# Mutating a minibinder against a penicillin-binding C-terminal domain-containing protein

The target is a penicillin-binding C-terminal domain-containing protein from an Elusimicrobiota bacterium.

Target sequence: MKTRNSRKTTQKQREDSTLTFAPETIMLDFPQDDEQVCGTRYTLRVDAPGAAQAVEVSIDHGPWTACRRASGYWWYDWAGFDSGPHQARAKMRNAEGRVMTTLARHFRVGN

Starting binder: HDLIPFISLDIQLPKKLMKLLMQLAAAGGDGKGRKKVMRKIKRLFDDFEEAMADAMEEYIEALRRQ

A model of the two together, with the target as the first chain:
Amino acid sequence: MKTRNSRKTTQKQREDSTLTFAPETIMLDFPQDDEQVCGTRYTLRVDAPGAAQAVEVSIDHGPWTACRRASGYWWYDWAGFDSGPHQARAKMRNAEGRVMTTLARHFRVGN
Amino acid sequence: HDLIPFISLDIQLPKKLMKLLMQLAAAGGDGKGRKKVMRKIKRLFDDFEEAMADAMEEYIEALRRQ
Repeated sequence: MKTRNSRKTTQKQREDSTLTFAPETIMLDFPQDDEQVCGTRYTLRVDAPGAAQAVEVSIDHGPWTACRRASGYWWYDWAGFDSGPHQARAKMRNAEGRVMTTLARHFRVGN
Repeated sequence: HDLIPFISLDIQLPKKLMKLLMQLAAAGGDGKGRKKVMRKIKRLFDDFEEAMADAMEEYIEALRRQ
């Protein structure tokens, strides 16, 4: 009888059962650290584990907004922003409801 | 219900901190350079605090549903 939930060995067992050597982490690929964004539109790119069922971004502590999945990445088309410093964060949810998040990525909008 | 801490912190935090500490050591006595690196270190910890707060919020919400 294996009704024991994953909780009792969750942290250790998850790491043990993840046998690939490529770490599966969420990453905000663009913008890069301290990148200077130009123009009035910019598309953020998030690289998330294959298990991700949904990815969201929050810009400048704003609401979490869904990204679209395409070409093996997740994308958010950002517009209507002011010049100056900005920050963005990304998070994903898998089918089990687990959430993985990035640290804030700092960048700038210049002219 | 599984009480796994919400935060699956980016394993890059120790790498980012180590890189900045090495930059701080490399700056030596350059006061302007050291101040710039110290600002980045403080920002990194502010980013971590924000991520932790979000994780705690998600965790509390999950408990409320249980």

All structures and binding outcomes here are in silico predictions, not measurements.

## Ile4Tyr, Gln12Glu, Asp47Phe and Phe48Ile

This design has far lower predicted affinity than the starting binder, which remains the incumbent, the best design so far. In the incumbent's first helix, Ile4 rests against target Arg98 and Gln12 grazes target Met27. In its second, Asp47 lies against target Ala104 and His106, hydrogen-bonding to the histidine, while Phe48 brushes target Leu103. Phenylalanine cannot make that hydrogen bond, but the mutant has no reliable placement, and any of the four mutations could be responsible.

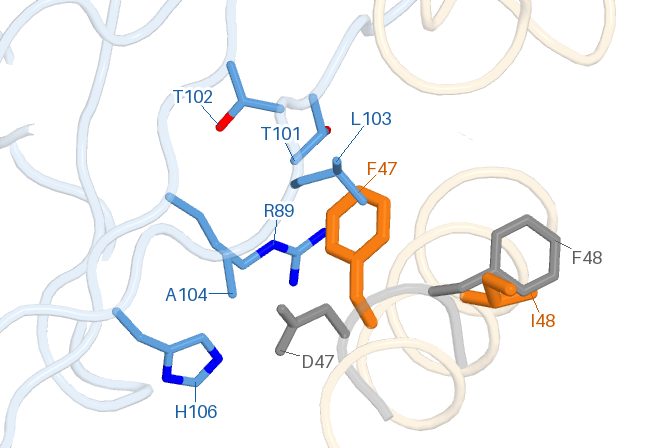
Asp47Phe and Phe48Ile near target Leu103, Ala104 and His106, with old side chains gray, new ones orange and target residues blue. Dashes in these pictures mark polar contacts in a single prediction; only those that persist from model to model count as bonds in the text.

## Leu3Phe, Phe6Leu and Asp47Asn

With these mutations in place, the binder is predicted to underperform the incumbent by a wide margin. Neither Leu3, in the opening loop, nor Phe6, in helix 1, has a lasting target contact to lose. Suspicion therefore falls on position 47, where asparagine keeps aspartate's shape but drops the charge beside target His106. No dependable bound structure emerges to confirm this.

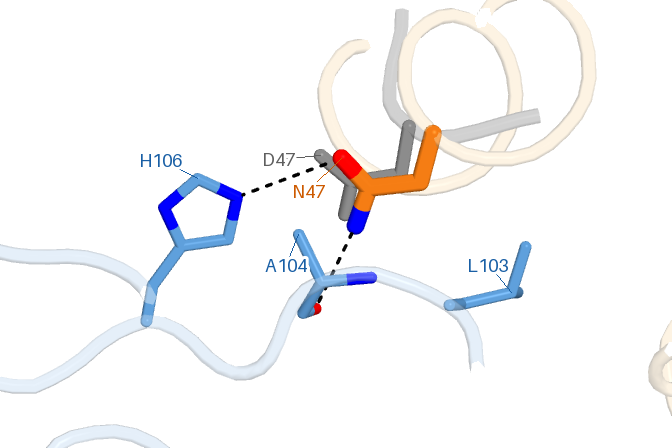
Asp47Asn beside target Leu103, Ala104 and His106.

## Ala51Glu and Glu58Gln

This variant's affinity is estimated to be lower than the incumbent's. Both positions lie in helix 2. Ala51 only skims target Arg89 and Leu103, whereas Glu58 forms salt bridges with target Lys91 and Arg93. Neutral glutamine cannot form these, and glutamate at 51 brings bulk and charge near a leucine. Either might be costly, though the mutant's position on the target is uncertain.

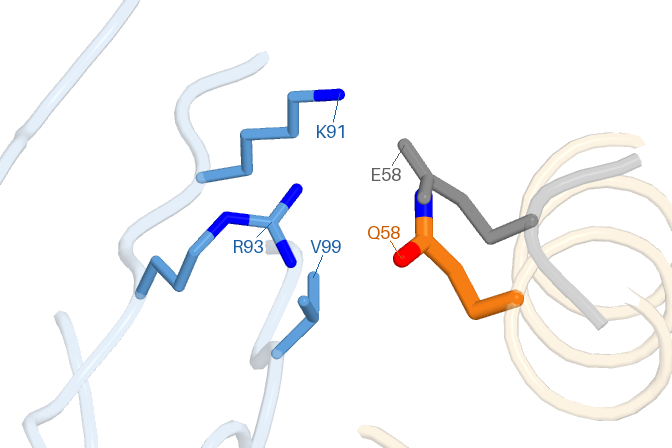
Glu58Gln near target Lys91, Arg93 and Val99.

## Asp54Glu and Ala55Gln

For this binder, Asp54Glu and Ala55Gln together are predicted to help binding, and the design becomes the incumbent. In helix 2, Asp54 pairs with target Arg89; glutamate, one carbon longer, instead reaches target Lys91 and lies against target Trp64. Glutamine at 55 meets target Thr101, where alanine makes no consistent contact.

Elsewhere, binder Lys16 and Lys40 gain salt bridges to target Asp33 and Asp34, respectively, and binder Phe48 settles against target Leu103. Binder Glu50 gives up a hydrogen bond to target Gln87. Extra reach plausibly improves the fit, but the credit belongs to the pair.

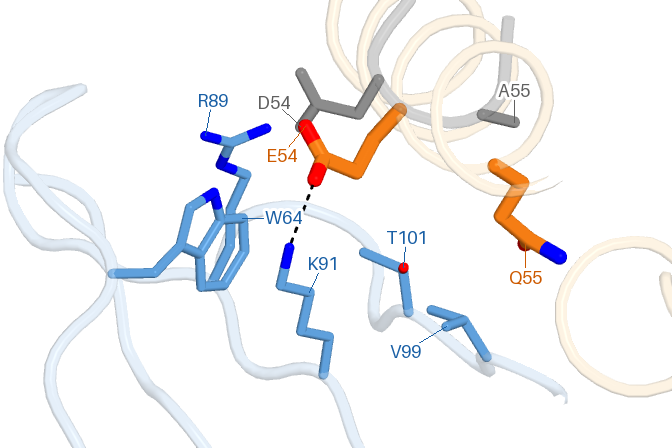
Asp54Glu and Ala55Gln among target Trp64, Arg89, Lys91 and Thr101.

## Asp2Ser, Phe48Asn, Glu50Gln and Glu54Lys

Predicted affinity is far lower than the incumbent's. Three binder salt bridges are at stake: Asp2, in the opening loop, with target Arg98, Glu50 with target Arg89, and Glu54 with target Lys91. The mutations neutralize two acids and reverse the third, while replacing Phe48's greasy contact with a polar amide. The complex cannot be modelled with confidence, but lost charge complementarity is a reasonable explanation.

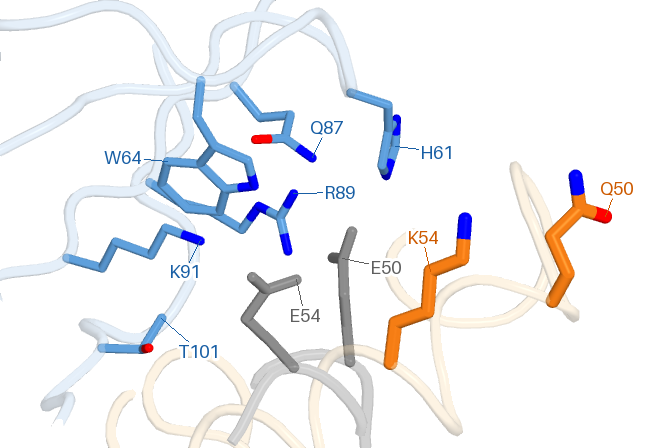
Glu54Lys and Glu50Gln, laid onto the earlier design's pose, near target His61, Trp64, Arg89 and Lys91.

## Pro5Tyr and Arg43Ser

Carrying this pair, the binder is expected to underperform the incumbent. In helix 1, tyrosine extends Pro5's contact with target Arg98 to Gly97 and Val99, and hydrogen-bonds to the Arg98 backbone. In helix 2, the short serine loses Arg43's salt bridge to target Asp34 and scarcely reaches target His106. Binder Lys40 also lets go of Asp34. These losses seem to outweigh both the tyrosine's contacts and a new hydrogen bond from binder Gln55 to target Thr101.

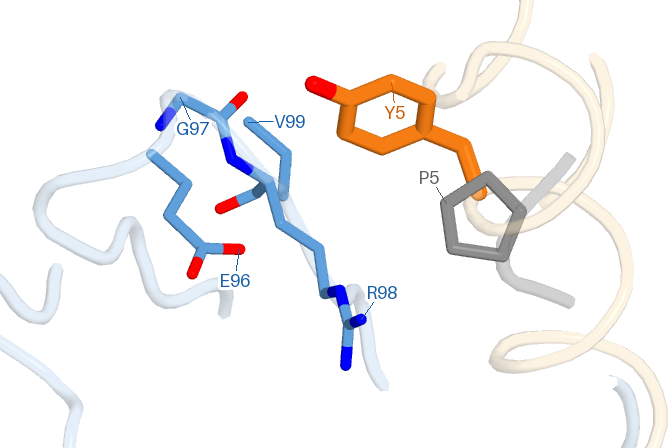
Pro5Tyr beside target Gly97, Arg98 and Val99.

## Leu3Met, Leu9Ile, Glu50Met and Glu58Arg

Affinity is estimated to fall far below the incumbent's, and no convincing bound arrangement appears. Methionine cannot reproduce Glu50's hydrogen bond to target His61 or its salt bridge to target Arg89. Arginine at 58 puts positive charge where glutamate pairs with target Lys91 and Arg93. These are likelier culprits than the conservative changes at Leu3, which has no regular partner, and Leu9, which touches target Leu103.

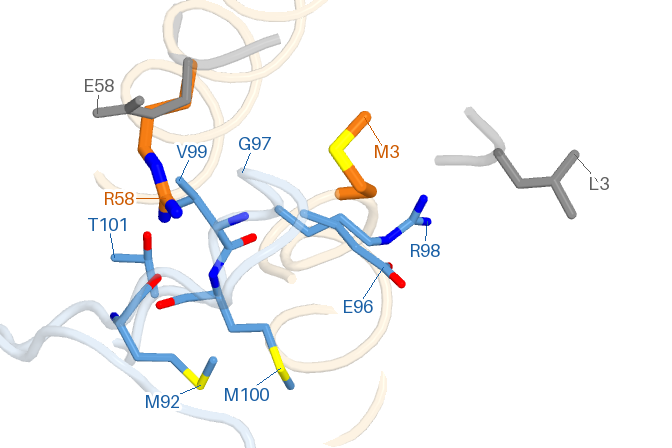
Glu58Arg and Leu3Met, laid onto the earlier design's pose, near target Arg98, Val99 and Met100.

## Leu9Phe and Glu58Leu

This combination is predicted to hinder binding. Phenylalanine at 9 still meets target Leu103, and leucine at 58 still meets target Val99, but the salt bridges to target Lys91 and Arg93 disappear. The binder also shifts, and its Pro5 leaves target Arg98. Keeping hydrophobic contact is apparently insufficient, whether the trouble is the missing charge or the bulkier ring.

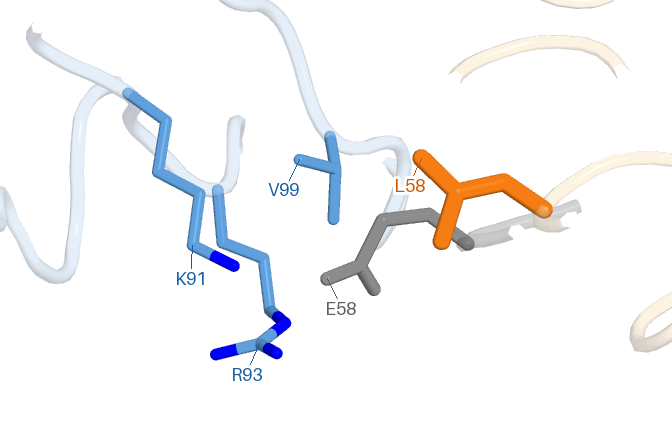
Glu58Leu near target Lys91, Arg93 and Val99.

## Asp47Asn and Gln55Lys

Against the incumbent, this design's computed affinity is much lower. Asparagine again removes the charge beside target His106, while lysine replaces the neutral glutamine at target Thr101, near a basic stretch of surface. With no trustworthy pose, the effects cannot be separated. Still, two different designs containing Asp47Asn fare badly, suggesting that this seemingly mild mutation matters.

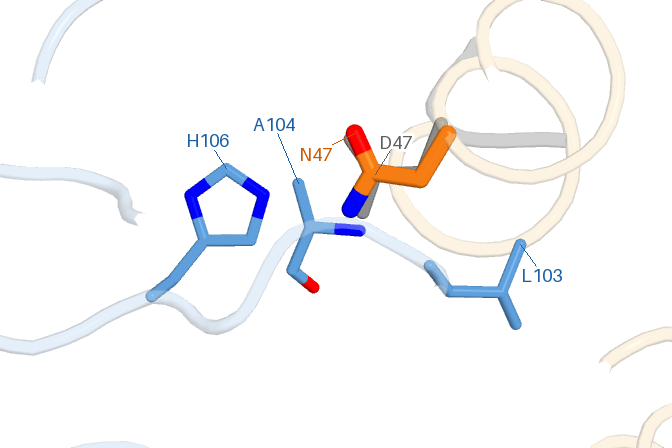
Asp47Asn, laid onto the earlier design's pose, beside target Leu103, Ala104 and His106.

## Gln55Ala and Glu57Pro

With both mutations present, the binder is predicted to trail the incumbent. Alanine at 55 only grazes target Val99 and Thr101, surrendering glutamine's closer contact with the threonine. Position 57 has no persistent target contact either way, but proline lacks the backbone hydrogen that a helix needs and may distort helix 2. Binder Phe6 replaces Pro5 against target Arg98, and binder Glu54 gains a hydrogen bond to target Trp64, evidently without compensating.

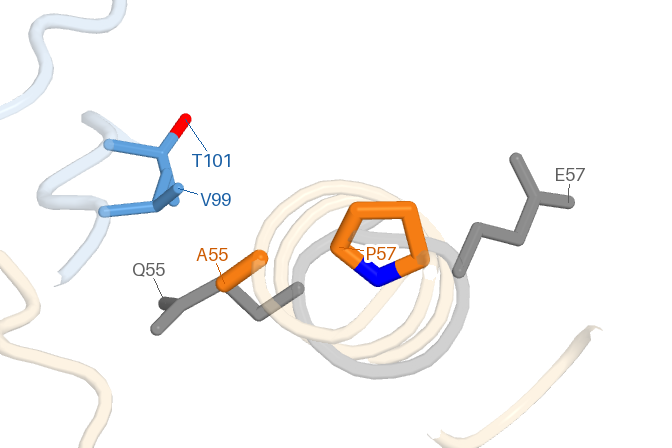
Gln55Ala and Glu57Pro, with target Val99 and Thr101.

## Lys16Leu, Leu44Pro and Glu50Asp

Estimated affinity is much lower than the incumbent's, and the binding geometry is unresolved. Leucine at 16, in helix 1, removes an unfavorable charge near target Arg105, but also the salt bridge to target Asp33. Proline replaces Leu44, which brushes target Leu103, and may kink helix 2. Aspartate at 50 keeps the charge but may be too short to span target His61 and Arg89.

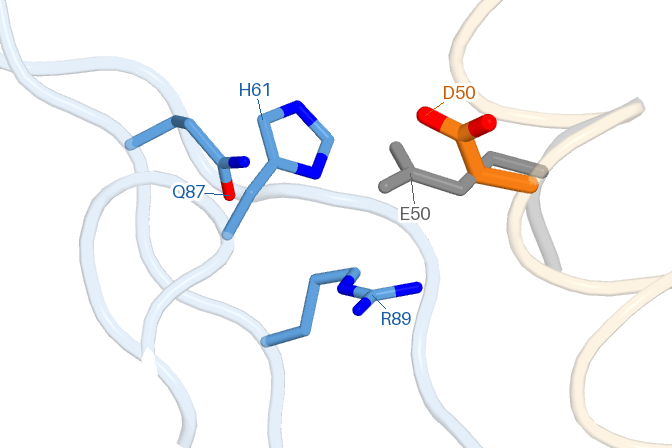
Glu50Asp near target His61, Gln87 and Arg89.

## Leu3Phe and Arg43Ala

These mutations are expected to weaken binding relative to the incumbent. Position 3 remains without a stable partner. Alanine at 43 loses arginine's contacts with target Asp34 and His106, and binder Lys40 again releases Asp34, although binder Leu13 gains contact with target Leu103. The resemblance to the Arg43Ser design suggests that the long, basic side chain helps secure this part of the interface.

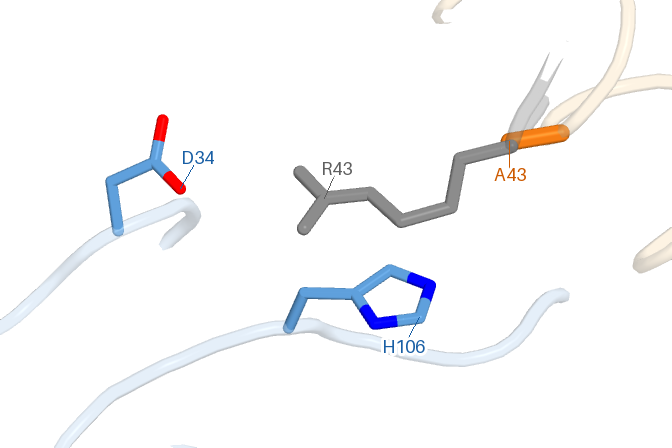
Arg43Ala near target Asp34 and His106.

## Asp47Pro, Ala51Gly and Glu54Asp

Here predicted affinity drops far below the incumbent's, with no credible docked structure. Proline removes the side chain that hydrogen-bonds to target His106. Glycine removes Ala51's faint contact with target Thr102 and Leu103, and aspartate shortens the acid that reaches target Lys91. Proline and glycine both disfavor helices, so placing them a turn apart may also undermine helix 2.

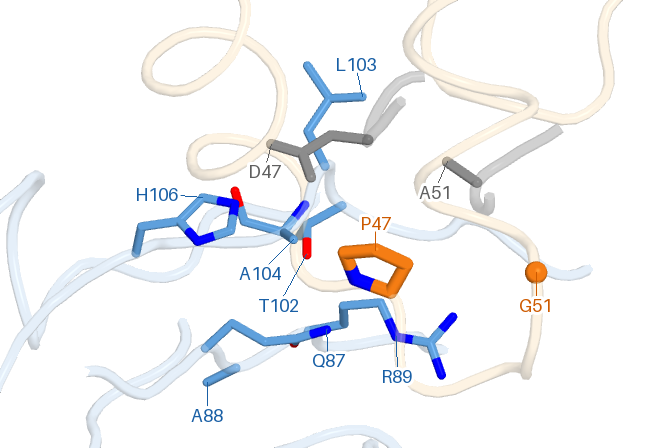
Asp47Pro and Ala51Gly, laid onto the earlier design's pose, near target Thr102, Leu103, Ala104 and His106.

## Ile4Ala, Ile7Tyr, Ser8Phe and Ala62Arg

With these four mutations, the binder is predicted to outbind the incumbent, and takes its place. In helix 1, Ser8 hydrogen-bonds to target Thr25; phenylalanine instead covers target Thr25, Ile26, Met100 and Thr101, a patch with ample nonpolar surface. Position 4 trades a glancing contact with target Arg98 for packing against target Met100, while position 7 remains unengaged. In helix 2, the new Arg62 sits near the like-charged target Arg98.

Binder Gln12 gains contact with target Thr102, binder Lys19 pairs with target Asp33, and binder Gln55 hydrogen-bonds to target Thr101. The salt bridges from binder Glu50 to target Arg89 and from binder Glu58 to target Lys91 lapse. Burying the phenylalanine is the most plausible source of the gain, but no design tests it alone.

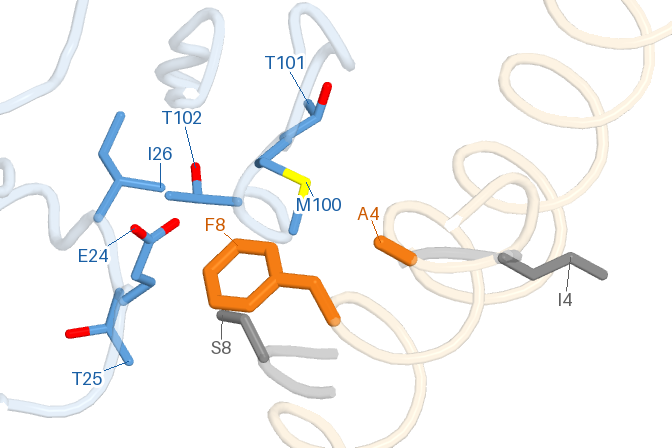
Ser8Phe and Ile4Ala against target Thr25, Ile26, Met100 and Thr101.

## Leu13Phe, Pro14Gln and Ile60Leu

This variant's affinity is estimated to be far higher than the incumbent's, so all three mutations are carried forward. The contacts do not explain it. Phenylalanine at 13 only skims target Leu103, as leucine does, positions 14 and 60 make no sustained target contact, and binder Lys19 loses its salt bridge to target Asp33. Perhaps removing a proline steadies helix 1, or the binder's own packing improves.

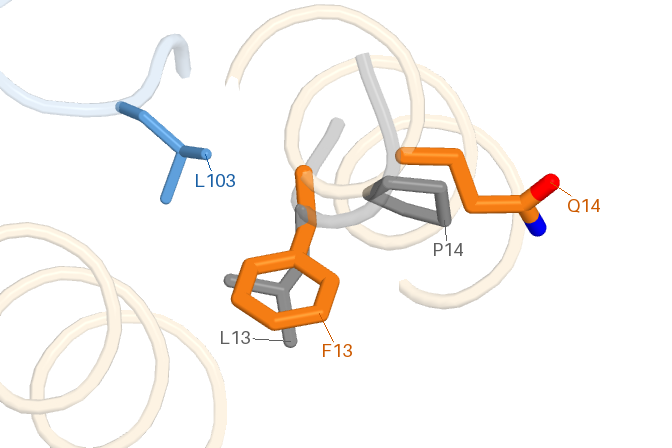
Leu13Phe and Pro14Gln, with target Leu103.

## Arg43Ile, Asp47Ile and Ala51Ile

Three isoleucines along helix 2 are predicted to hinder binding severely, and the incumbent stands. Ile51 makes fuller contact than alanine with target Arg89 and Leu103, and binder Leu9 gains target Thr101. However, Ile43 hardly reaches target His106, and Ile47 retains target Ala104 but cannot hydrogen-bond to His106. Hydrogen bonds from binder Glu50 to target His61 and binder Gln55 to target Thr101 also vanish. Added hydrophobic packing seems a poor substitute for these polar contacts.

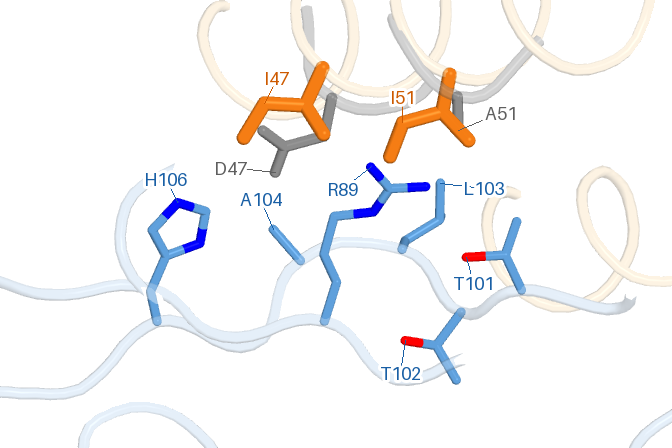
Ala51Ile and Asp47Ile near target Arg89, Leu103, Ala104 and His106.

## The resulting binder

The best design carries Ile4Ala, Ile7Tyr, Ser8Phe, Leu13Phe, Pro14Gln, Asp54Glu, Ala55Gln, Ile60Leu and Ala62Arg. Its interface is modelled confidently, and its predicted binding is far better than the starting binder's.

Final sequence: HDLAPFYFLDIQFQKKLMKLLMQLAAAGGDGKGRKKVMRKIKRLFDDFEEAMAEQMEEYLERLRRQ

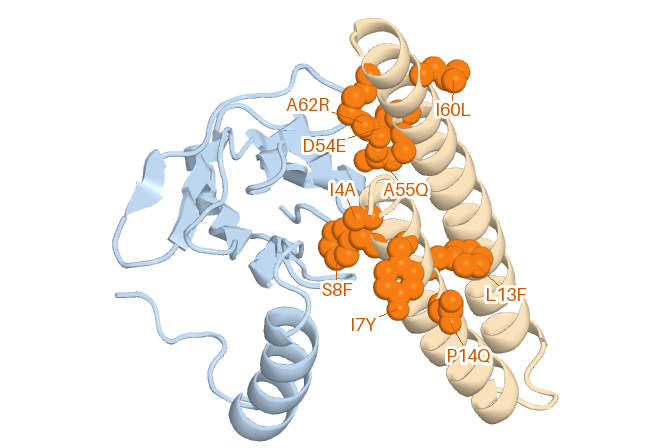
The whole final complex, with the target pale blue, the binder pale orange and side chains that differ from the start as orange spheres.

## What this target wants

Along helix 1, the predictions favor nonpolar packing: a small residue at 4 against target Met100, an aromatic at 8 over the target's Thr25–Ile26 loop and Met100–Thr101 strand, and leucine at 9 against target Leu103. Binder Gln12 adds hydrogen bonds to the backbone of target Thr101 and Leu103.

Along helix 2, they favor polar side chains with suitable reach: arginine at 43 and aspartate at 47 for target His106, glutamate at 50 for target His61, and glutamine at 55 for target Thr101 and the Val99 backbone. Glutamates at 54 and 58 suit the target's basic surface, finally meeting its Arg89 and Val99, respectively. At the edges, binder Asp2, Lys16 and Lys40 pair with target Arg98, Asp33 and Asp34, in that order.

The predictions argue against shortening Arg43, replacing Asp47 or Glu50, removing or reversing the charges at 54 and 58, and putting proline in the helices. Because every design combines mutations, these remain inferences about individual positions.